Scientist: What surface does the binder cover?

Colleague: A patch of strands and neighbouring loops on a bacterial DUF11 domain-containing protein, mixing charged, polar and hydrophobic side chains. The binder is an antibody Fv. All structures and outcomes here are computed, and none has been checked by experiment.

Scientist: The target sequence is: MASGKLGTADLVATTLTTIYTVPALKVASYSISVCNRTNASIALRLAESVDATPGLSEYIEYDMSIPANGVLERTGRVLDAGKLIVAYASATGISININGYEE

The starting heavy and light chains, each numbered sequentially, are: VH: QVQLVQSGAEVKKPGSSVKVSCKASGGTFSLYFYSWVRQAPGQGLEWMGGIDTSWGTANYAQKFQGRVTITADESSAYMELSSLRSEDTAVYYCATSDEGKSHFAFFYWGQGTLVTVSS VL: DIQMTQSPSTLSASVGDRVTITCRASQNLYGALAWYQQKPGKAPNLLIYKASRLHTGVPSRFSGSGSGTEFTLTISSLQPDDLATYYCQQVGSGYTFGQGTKVEVK

Computed backbone of the complex, before any changes:
């Protein structure tokens, strides 16, 4: 059972980015922490998806505005084996961290 | 269906710049990611960069960073390549994602614009 | 950047043959792969997206398969109209194309 830091990324503007993939035969319980390191607002998409190109129904945030130097926290998330957390931002400067455990 | 019509062929001298346009019709422009892809004679396809029209922000291939600028207005995307060299002679294509940007494959392609760089 | 390697570079086959083109990525694509057909003098056309999904209007003799770092495009029964160059493309981190595979009909 893994626990702690499951994934991390520094997003590049307008680029789909897989942050974390749940390992085979595991279930992950996790939180997503988002930080806007810039002094301008940045739009963010977050998806819990079956592959690296999420369908519209797989987004949990879609062009959500993260204020300058702002944060977003999503907690209590659970994903099954092989599923992905995918992000996409309007600008560079977003940090994403996934913390939790795998069983 | 989205249709993409590009500006006409250009002949340029080394050291100059070229700006190619790509006009979209038949869809909602703001729902697409627009890319520029070039193809030198007898060569393969090379992604140069793209722009998300929701935000007007662009992403560039490392090879072209610093020489390419991609912009958009309400119905068109533009690609400007500066400091042209003979190696930049190619057909330049614009291409788009699926509507809603849920599939980032390039579903629609323009007809291509030949840019010839010669002294 | 994710590097994409196609094989073979060129192949020659007869009408009715099964043709397989392979594309290998430098890292896991998680299914974010597309295939394109380009006929001489024309813009590319999308065949397959998400590794295995057939684009609307593409003949059913075309299929895609694979996962992780290795993907294939299959033409179950080659037709004269399939004379073209085929490209794979990763769309997971950037939009890198393979070098292309030229298919010739004997």
């Amino acid at each position: 059972m893994a626990s702690g830091k499951l994934g991390t990324a520094d997003l590049v503007a307008t680029t789909l980015t897989t942050i974390y993939t749940v390992p085979a035969l595991k279930v992950a319980s996790y939180s997503i922490s988002v930080c806007n390191r810039t002094n301008a607002s940045i739009a963010l998409r977050l998806a819990e998806s079956v592959d690296a190109t999420p369908g519209l129904s797989e987004y949990i945030e879609y062009d959500m505005s993260i204020p300058a130097n702002g944060v977003l926290e999503r907690t209590g998330r659970v994903l099954d084996a092989g599923k992905l957390i995918v992000a996409y931002a309007s600008a560079t400067g977003i940090s994403i961290n996934i913390n939790g455990y795998e069983e | 269906q989205v249709q993409l019509v590009q500006s006409g062929a250009e002949v340029k001298k080394p050291g100059s710049s070229v700006k190619v346009s790509c006009k979209a019709s038949g869809g909602t422009f703001s729902l697409y990611f627009y890319s520029w892809v070039r193809q030198a004679p007898g060569q393969g396809l090379e992604w140069m960069g793209g722009i998300d029209t929701s935000w007007g922000t662009a992403n560039y291939a490392q090879k072209f960073q610093g020489r390419v600028t991609i912009t958009a207005d309400e119905s068109s995307a533009y690609m400007e390549l500066s400091s042209l060299r003979s190696e930049d002679t190619a057909v330049y294509y614009c291409a788009t994602s699926d509507e809603g940007k849920s599939h980032f494959a390039f579903f629609y392609w323009g007809q291509g614009t030949l840019v010839t760089v010669s002294s | 950047d994710i590097q994409m390697t196609q094989s073979p570079s060129t192949l020659s086959a007869s009408v009715g043959d099964r043709v397989t083109i392979t594309c290998r990525a430098s890292q896991n694509l998680y299914g974010a792969l597309a295939w394109y057909q380009q006929k001489p003098g024309k813009a590319p056309n999308l065949l397959i997206y998400k590794a295995s999904r057939l684009h609307t209007g593409v003949p059913s003799r075309f299929s895609g398969s694979g996962s992780g770092t290795e993907f294939t495009l299959t033409i179950s029964s080659l037709q004269p109209d399939d004379l073209a160059t085929y490209y794979c493309q990763q769309v997971g981190s950037g939009y890198t194309f393979g070098q292309g595979t030229k298919v010739e009909v004997k």

The first step is heavy G100→E, in CDR-H3. What happens?

Colleague: The glycine only brushes target L56 and Y62. Predicted binding is unchanged, so the starting Fv remains the working design. The glutamate grazes L56 and finds no partner for its charge.

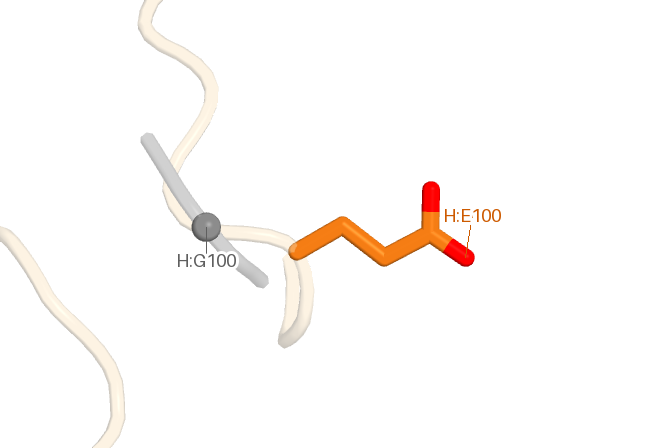
Heavy G100→E, with no target residue near enough to draw; close-ups show old side chains in gray, new ones in orange and target residues in blue. Here and below, any dashes link polar atoms that lie close in one sampled model; the text counts only contacts that most of the models share.

Scientist: What about heavy W55→M with light V91→T?

Colleague: Heavy W55, in CDR-H2, lies against target A43, R45, D63, Y88, A89 and S90, while light V91 skims target L16 and T53. The variant is far less likely to bind, by the model, and is dropped. It has no reliable pose. Methionine probably cannot cover what the broad ring does, though valine's replacement may contribute.

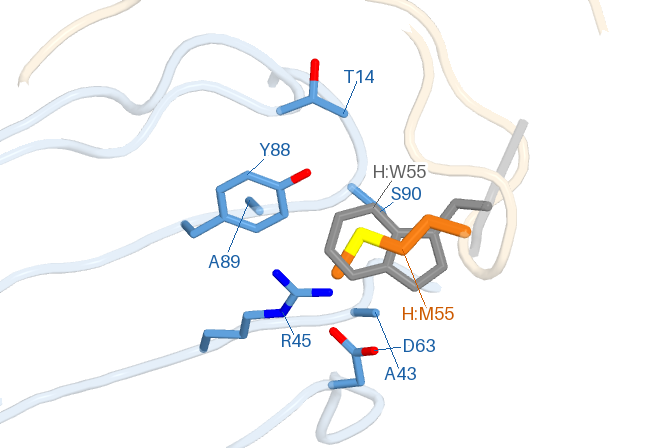
Heavy W55→M among target A43, R45, D63 and Y88.

Scientist: And heavy W55→Y with heavy D52→L?

Colleague: Besides the tryptophan, this changes an aspartate that forms a salt bridge with target R45 and both packs against and hydrogen-bonds to target Y88. The modelled interaction gets much weaker, so neither stays. The placement is uncertain, but a smaller ring and a lost charge could both undermine the grip around R45.

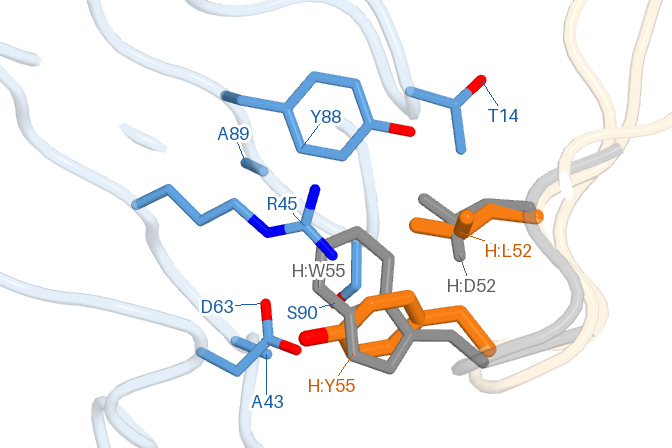
Heavy W55→Y and D52→L near target R45 and Y88, overlaid on the earlier pose.

Scientist: Suppose heavy D52→P and F104→M come with light S93→G and Y95→W?

Colleague: Heavy D52 holds target R45 and Y88, light S93 grazes target T15 and L16, and the two aromatics make no lasting contact. Predicted binding is sharply reduced, and the set is discarded. No convincing complex emerges. Proline cannot supply the aspartate's polar bonds, but the blame may be shared.

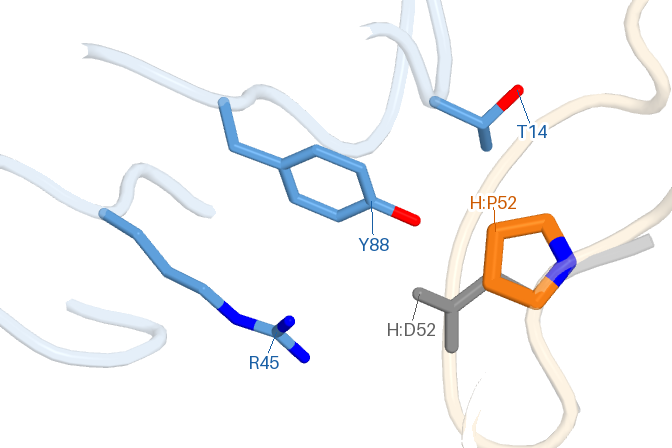
Heavy D52→P near target T14, R45 and Y88, overlaid on the earlier pose.

Scientist: How do light Y30→L and V91→L fare?

Colleague: Light Y30, in CDR-L1, rests on target T21, A52 and L84, with a backbone hydrogen bond to A52. Light V91 hardly reaches the target. The pair is predicted to weaken binding and is set aside. Light L30 keeps the backbone bond but packs only on L84, and light L91 skims target T53. Heavy F104 gains contact with target P54, apparently too little to offset the lost ring.

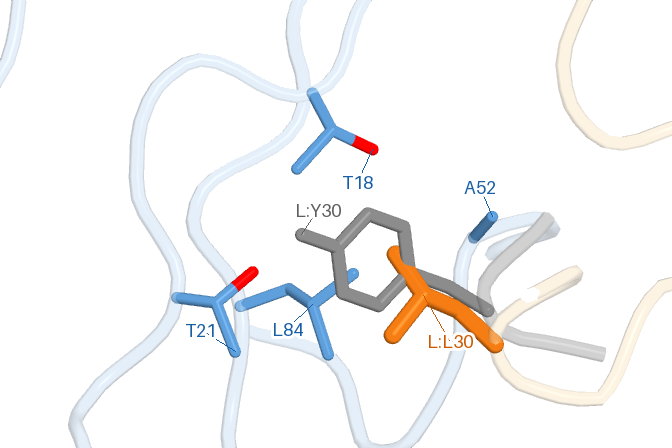
Light Y30→L beside target T21, A52 and L84.

Scientist: What of heavy D52→R with T57→Q?

Colleague: The aspartate pairs with target R45, and the threonine hydrogen-bonds to the backbone of target S90. This step is predicted to destabilize the complex severely and is not kept. There is no dependable pose, though an arginine facing R45 would plausibly be repelled.

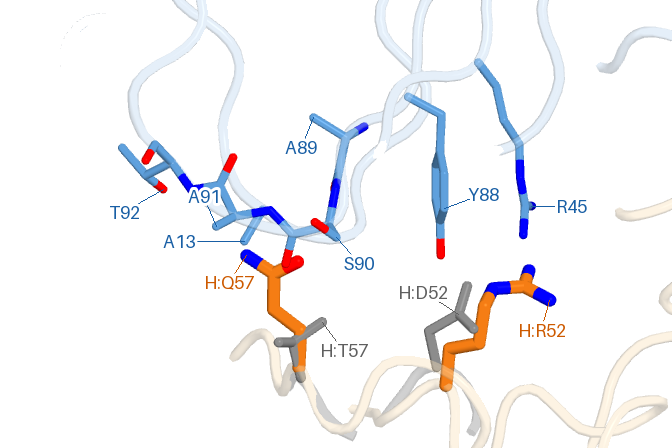
Heavy D52→R and T57→Q near target R45, Y88 and S90, overlaid on the earlier pose.

Scientist: And heavy F104→L with light K50→N?

Colleague: Heavy F104 has no stable contact. Light K50, in CDR-L2, makes a salt bridge with target D51 and hydrogen bonds with target T53. The modelled interaction gets far weaker, and both are dropped. The Fv finds no clear position, perhaps because short, neutral asparagine cannot replace that bridge.

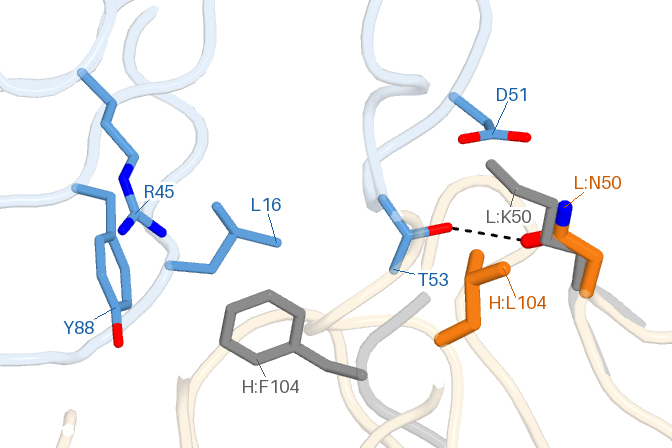
Light K50→N and heavy F104→L, with target L16, D51, T53 and Y88.

Scientist: Now take heavy D52→E, K101→R and S102→A, plus light K50→F.

Colleague: Heavy D52 and light K50 carry the salt bridges, heavy K101 sits near the like-charged target R45, and heavy S102 brushes target L56. By the model, this Fv is much less likely to bind, so the starting design stands. Its pose is unresolved. Losing the light lysine again is one suspect among the four changes.

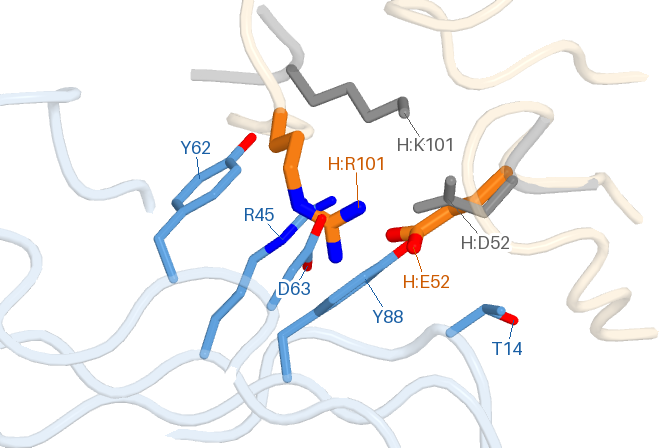
Heavy K101→R and D52→E around target R45, D63 and Y88, overlaid on the earlier pose.

Scientist: What does heavy H103→A do alone?

Colleague: This CDR-H3 histidine has no persistent target contact. Predicted binding is improved, and the variant becomes the working design. The alanine just reaches target T53. Elsewhere, heavy S54 gains a hydrogen bond to target R45, heavy T57 gains one to target T14, and light K50 packs against target D51. Removing bulk probably lets the loops settle closer.

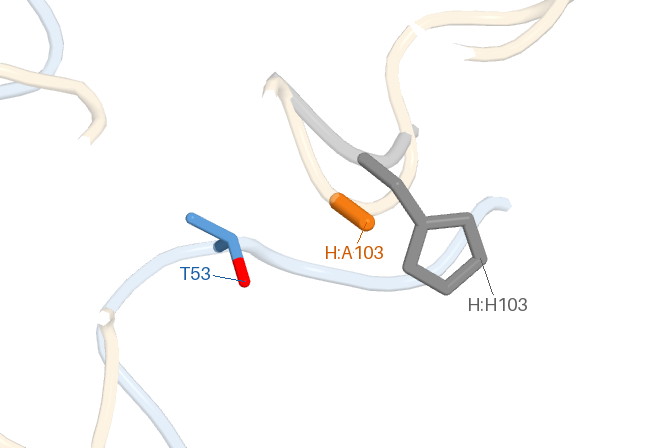
Heavy H103→A beside target T53.

Scientist: From there, what about heavy F33→G, S54→G and F104→I, with light G92→V?

Colleague: Heavy F33 now rests on target T14, heavy S54 bonds to target R45, and heavy F104 lies against target L16 and Y88. Light G92 shares a backbone hydrogen bond with L16. Predicted binding falls steeply, and the set is rejected. No trustworthy pose remains. Stripping two rings while crowding a backbone contact may be responsible.

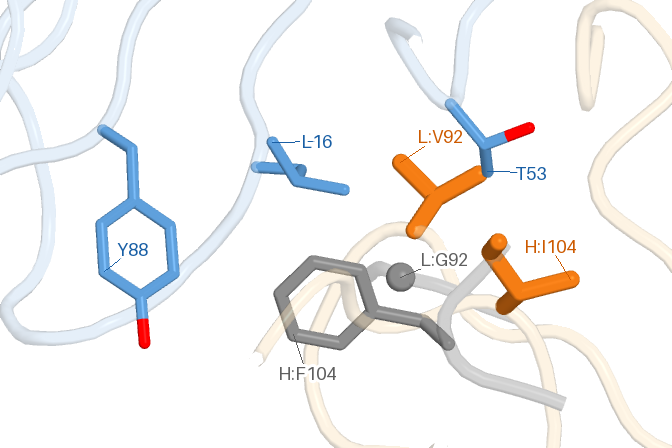
Heavy F104→I and light G92→V near target L16, T53 and Y88.

Scientist: And heavy D52→E with A105→T?

Colleague: In the working design, the aspartate contacts target Y88 but no longer bridges to target R45. The alanine has no steady contact. The pair is predicted to strengthen binding, and both carry forward. Glutamate restores the bridge and keeps Y88, probably through its longer reach, while heavy T105 stays off the target. Heavy T57 and N59 hydrogen-bond to target T14, and heavy S102 to target T53, although T57 loses its backbone bonds and heavy F33 its packing. Neither substitution is tested alone.

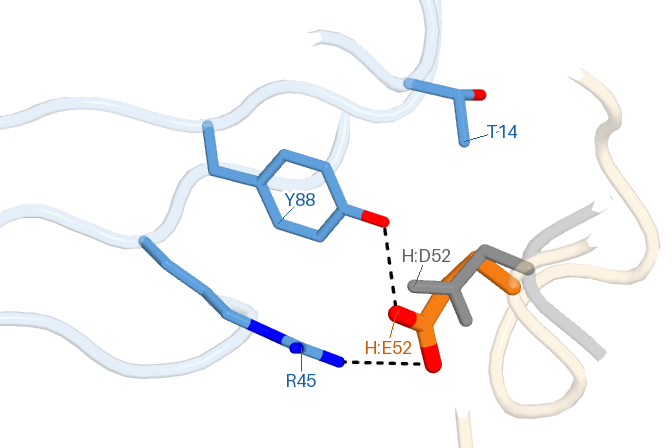
Heavy D52→E with target T14, R45 and Y88.

Scientist: Next come heavy S54→T, N59→W and E99→P, with light Y30→D.

Colleague: Heavy S54 now only skims target R45 and D63. Heavy N59 bonds to target T14 and T15, heavy E99 to target R45 and Y62, and light Y30 covers target T21 and L84. The modelled interaction gets drastically weaker, so none is retained. With no settled pose, I can only suspect the combined loss of polar bonds and aromatic packing.

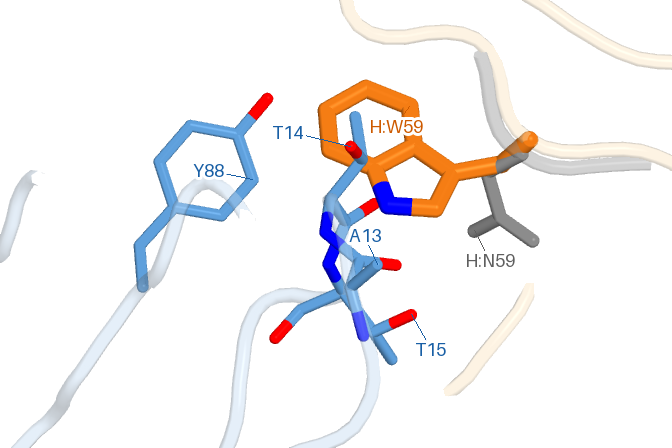
Heavy N59→W near target T14 and T15, overlaid on the earlier pose.

Scientist: How about heavy E52→L and G100→A, with light L29→I and Y30→H?

Colleague: Heavy E52 holds target R45 and Y88, and light Y30 covers target T21 and L84. Heavy G100 and light L29 graze target L56 and A52, respectively. Predicted binding is reduced, and the working design stays. Light H30 keeps its backbone bond and L84, trading T21 for target T18, and the alanine and isoleucine remain peripheral. Heavy L52 loses the salt bridge and hydrogen bond, the likeliest cost, and contacts with target T14 thin out.

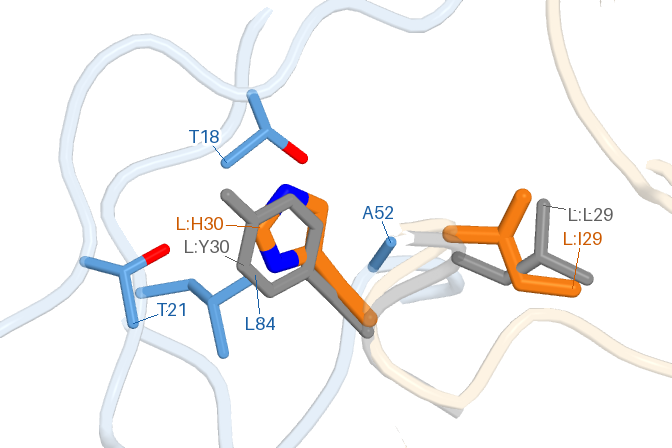
Light Y30→H and L29→I near target T18, T21, A52 and L84.

Scientist: What follows from heavy F33→Y, Y34→V and F104→H, with light V91→L?

Colleague: Heavy F33 brushes target T14 and Y88, heavy Y34 has no regular contact, heavy F104 packs against target L16 and Y88, and light V91 against target T53. The set is predicted to stabilize the complex and becomes the working design. Histidine keeps the packing and adds a hydrogen bond to Y88, a plausible source of the gain. The other three contact the target much as before. Heavy E99, S102 and A103 gain contacts with target L56, T53 and L16, respectively, while light K50 loses one bond to T53.

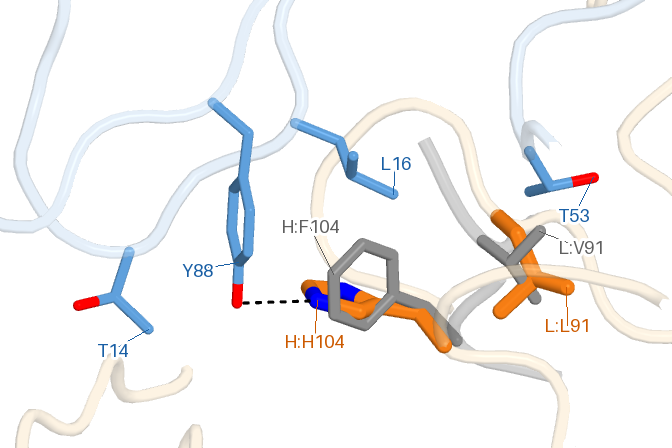
Heavy F104→H and light V91→L, with target L16, T53 and Y88.

Scientist: And light Y30→T with Y95→V?

Colleague: Light Y30 still covers target T21 and L84, and light Y95 grazes target L16. Binding becomes far less likely, by the model, and both are dropped. The pose is uncertain. Threonine is probably too small to span that patch, though the other tyrosine may also matter.

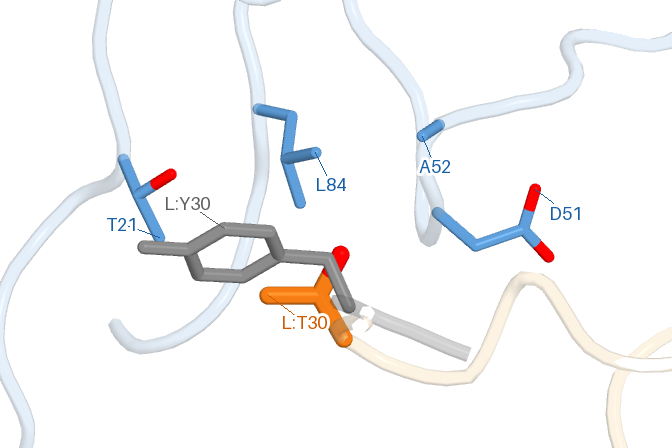
Light Y30→T near target T21, A52 and L84, overlaid on the earlier pose.

Scientist: Which design is best overall?

Colleague: The one carrying heavy F33→Y, Y34→V, D52→E, H103→A, F104→H and A105→T, plus light V91→L. Its predicted binding is far better than the start's, with a confidently modelled interface: VH: QVQLVQSGAEVKKPGSSVKVSCKASGGTFSLYYVSWVRQAPGQGLEWMGGIETSWGTANYAQKFQGRVTITADESSAYMELSSLRSEDTAVYYCATSDEGKSAHTFFYWGQGTLVTVSS VL: DIQMTQSPSTLSASVGDRVTITCRASQNLYGALAWYQQKPGKAPNLLIYKASRLHTGVPSRFSGSGSGTEFTLTISSLQPDDLATYYCQQLGSGYTFGQGTKVEVK

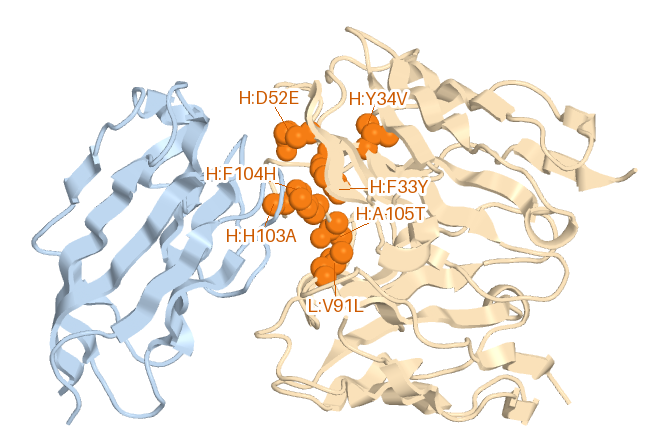
The final complex, with the target pale blue, the binder pale orange and changed side chains as orange spheres.

Scientist: So what does this target want?

Colleague: The predictions favor an acid at heavy 52 reaching target R45 and Y88, a broad tryptophan beside it at heavy 55, and a lysine at light 50 for target D51. They favor a small residue at heavy 103, a hydrogen-bonding ring at heavy 104 against target L16 and Y88, and tyrosine at light 30 over target T21 and L84. Polar side chains at heavy 57, 59 and 102 suit target T14 and T53.

They disfavor a neutral or positive heavy 52, an uncharged light 50, and smaller side chains at heavy 55 or light 30. Only the alanine's benefit is isolated, so the other preferences are inferred from contacts and combined substitutions.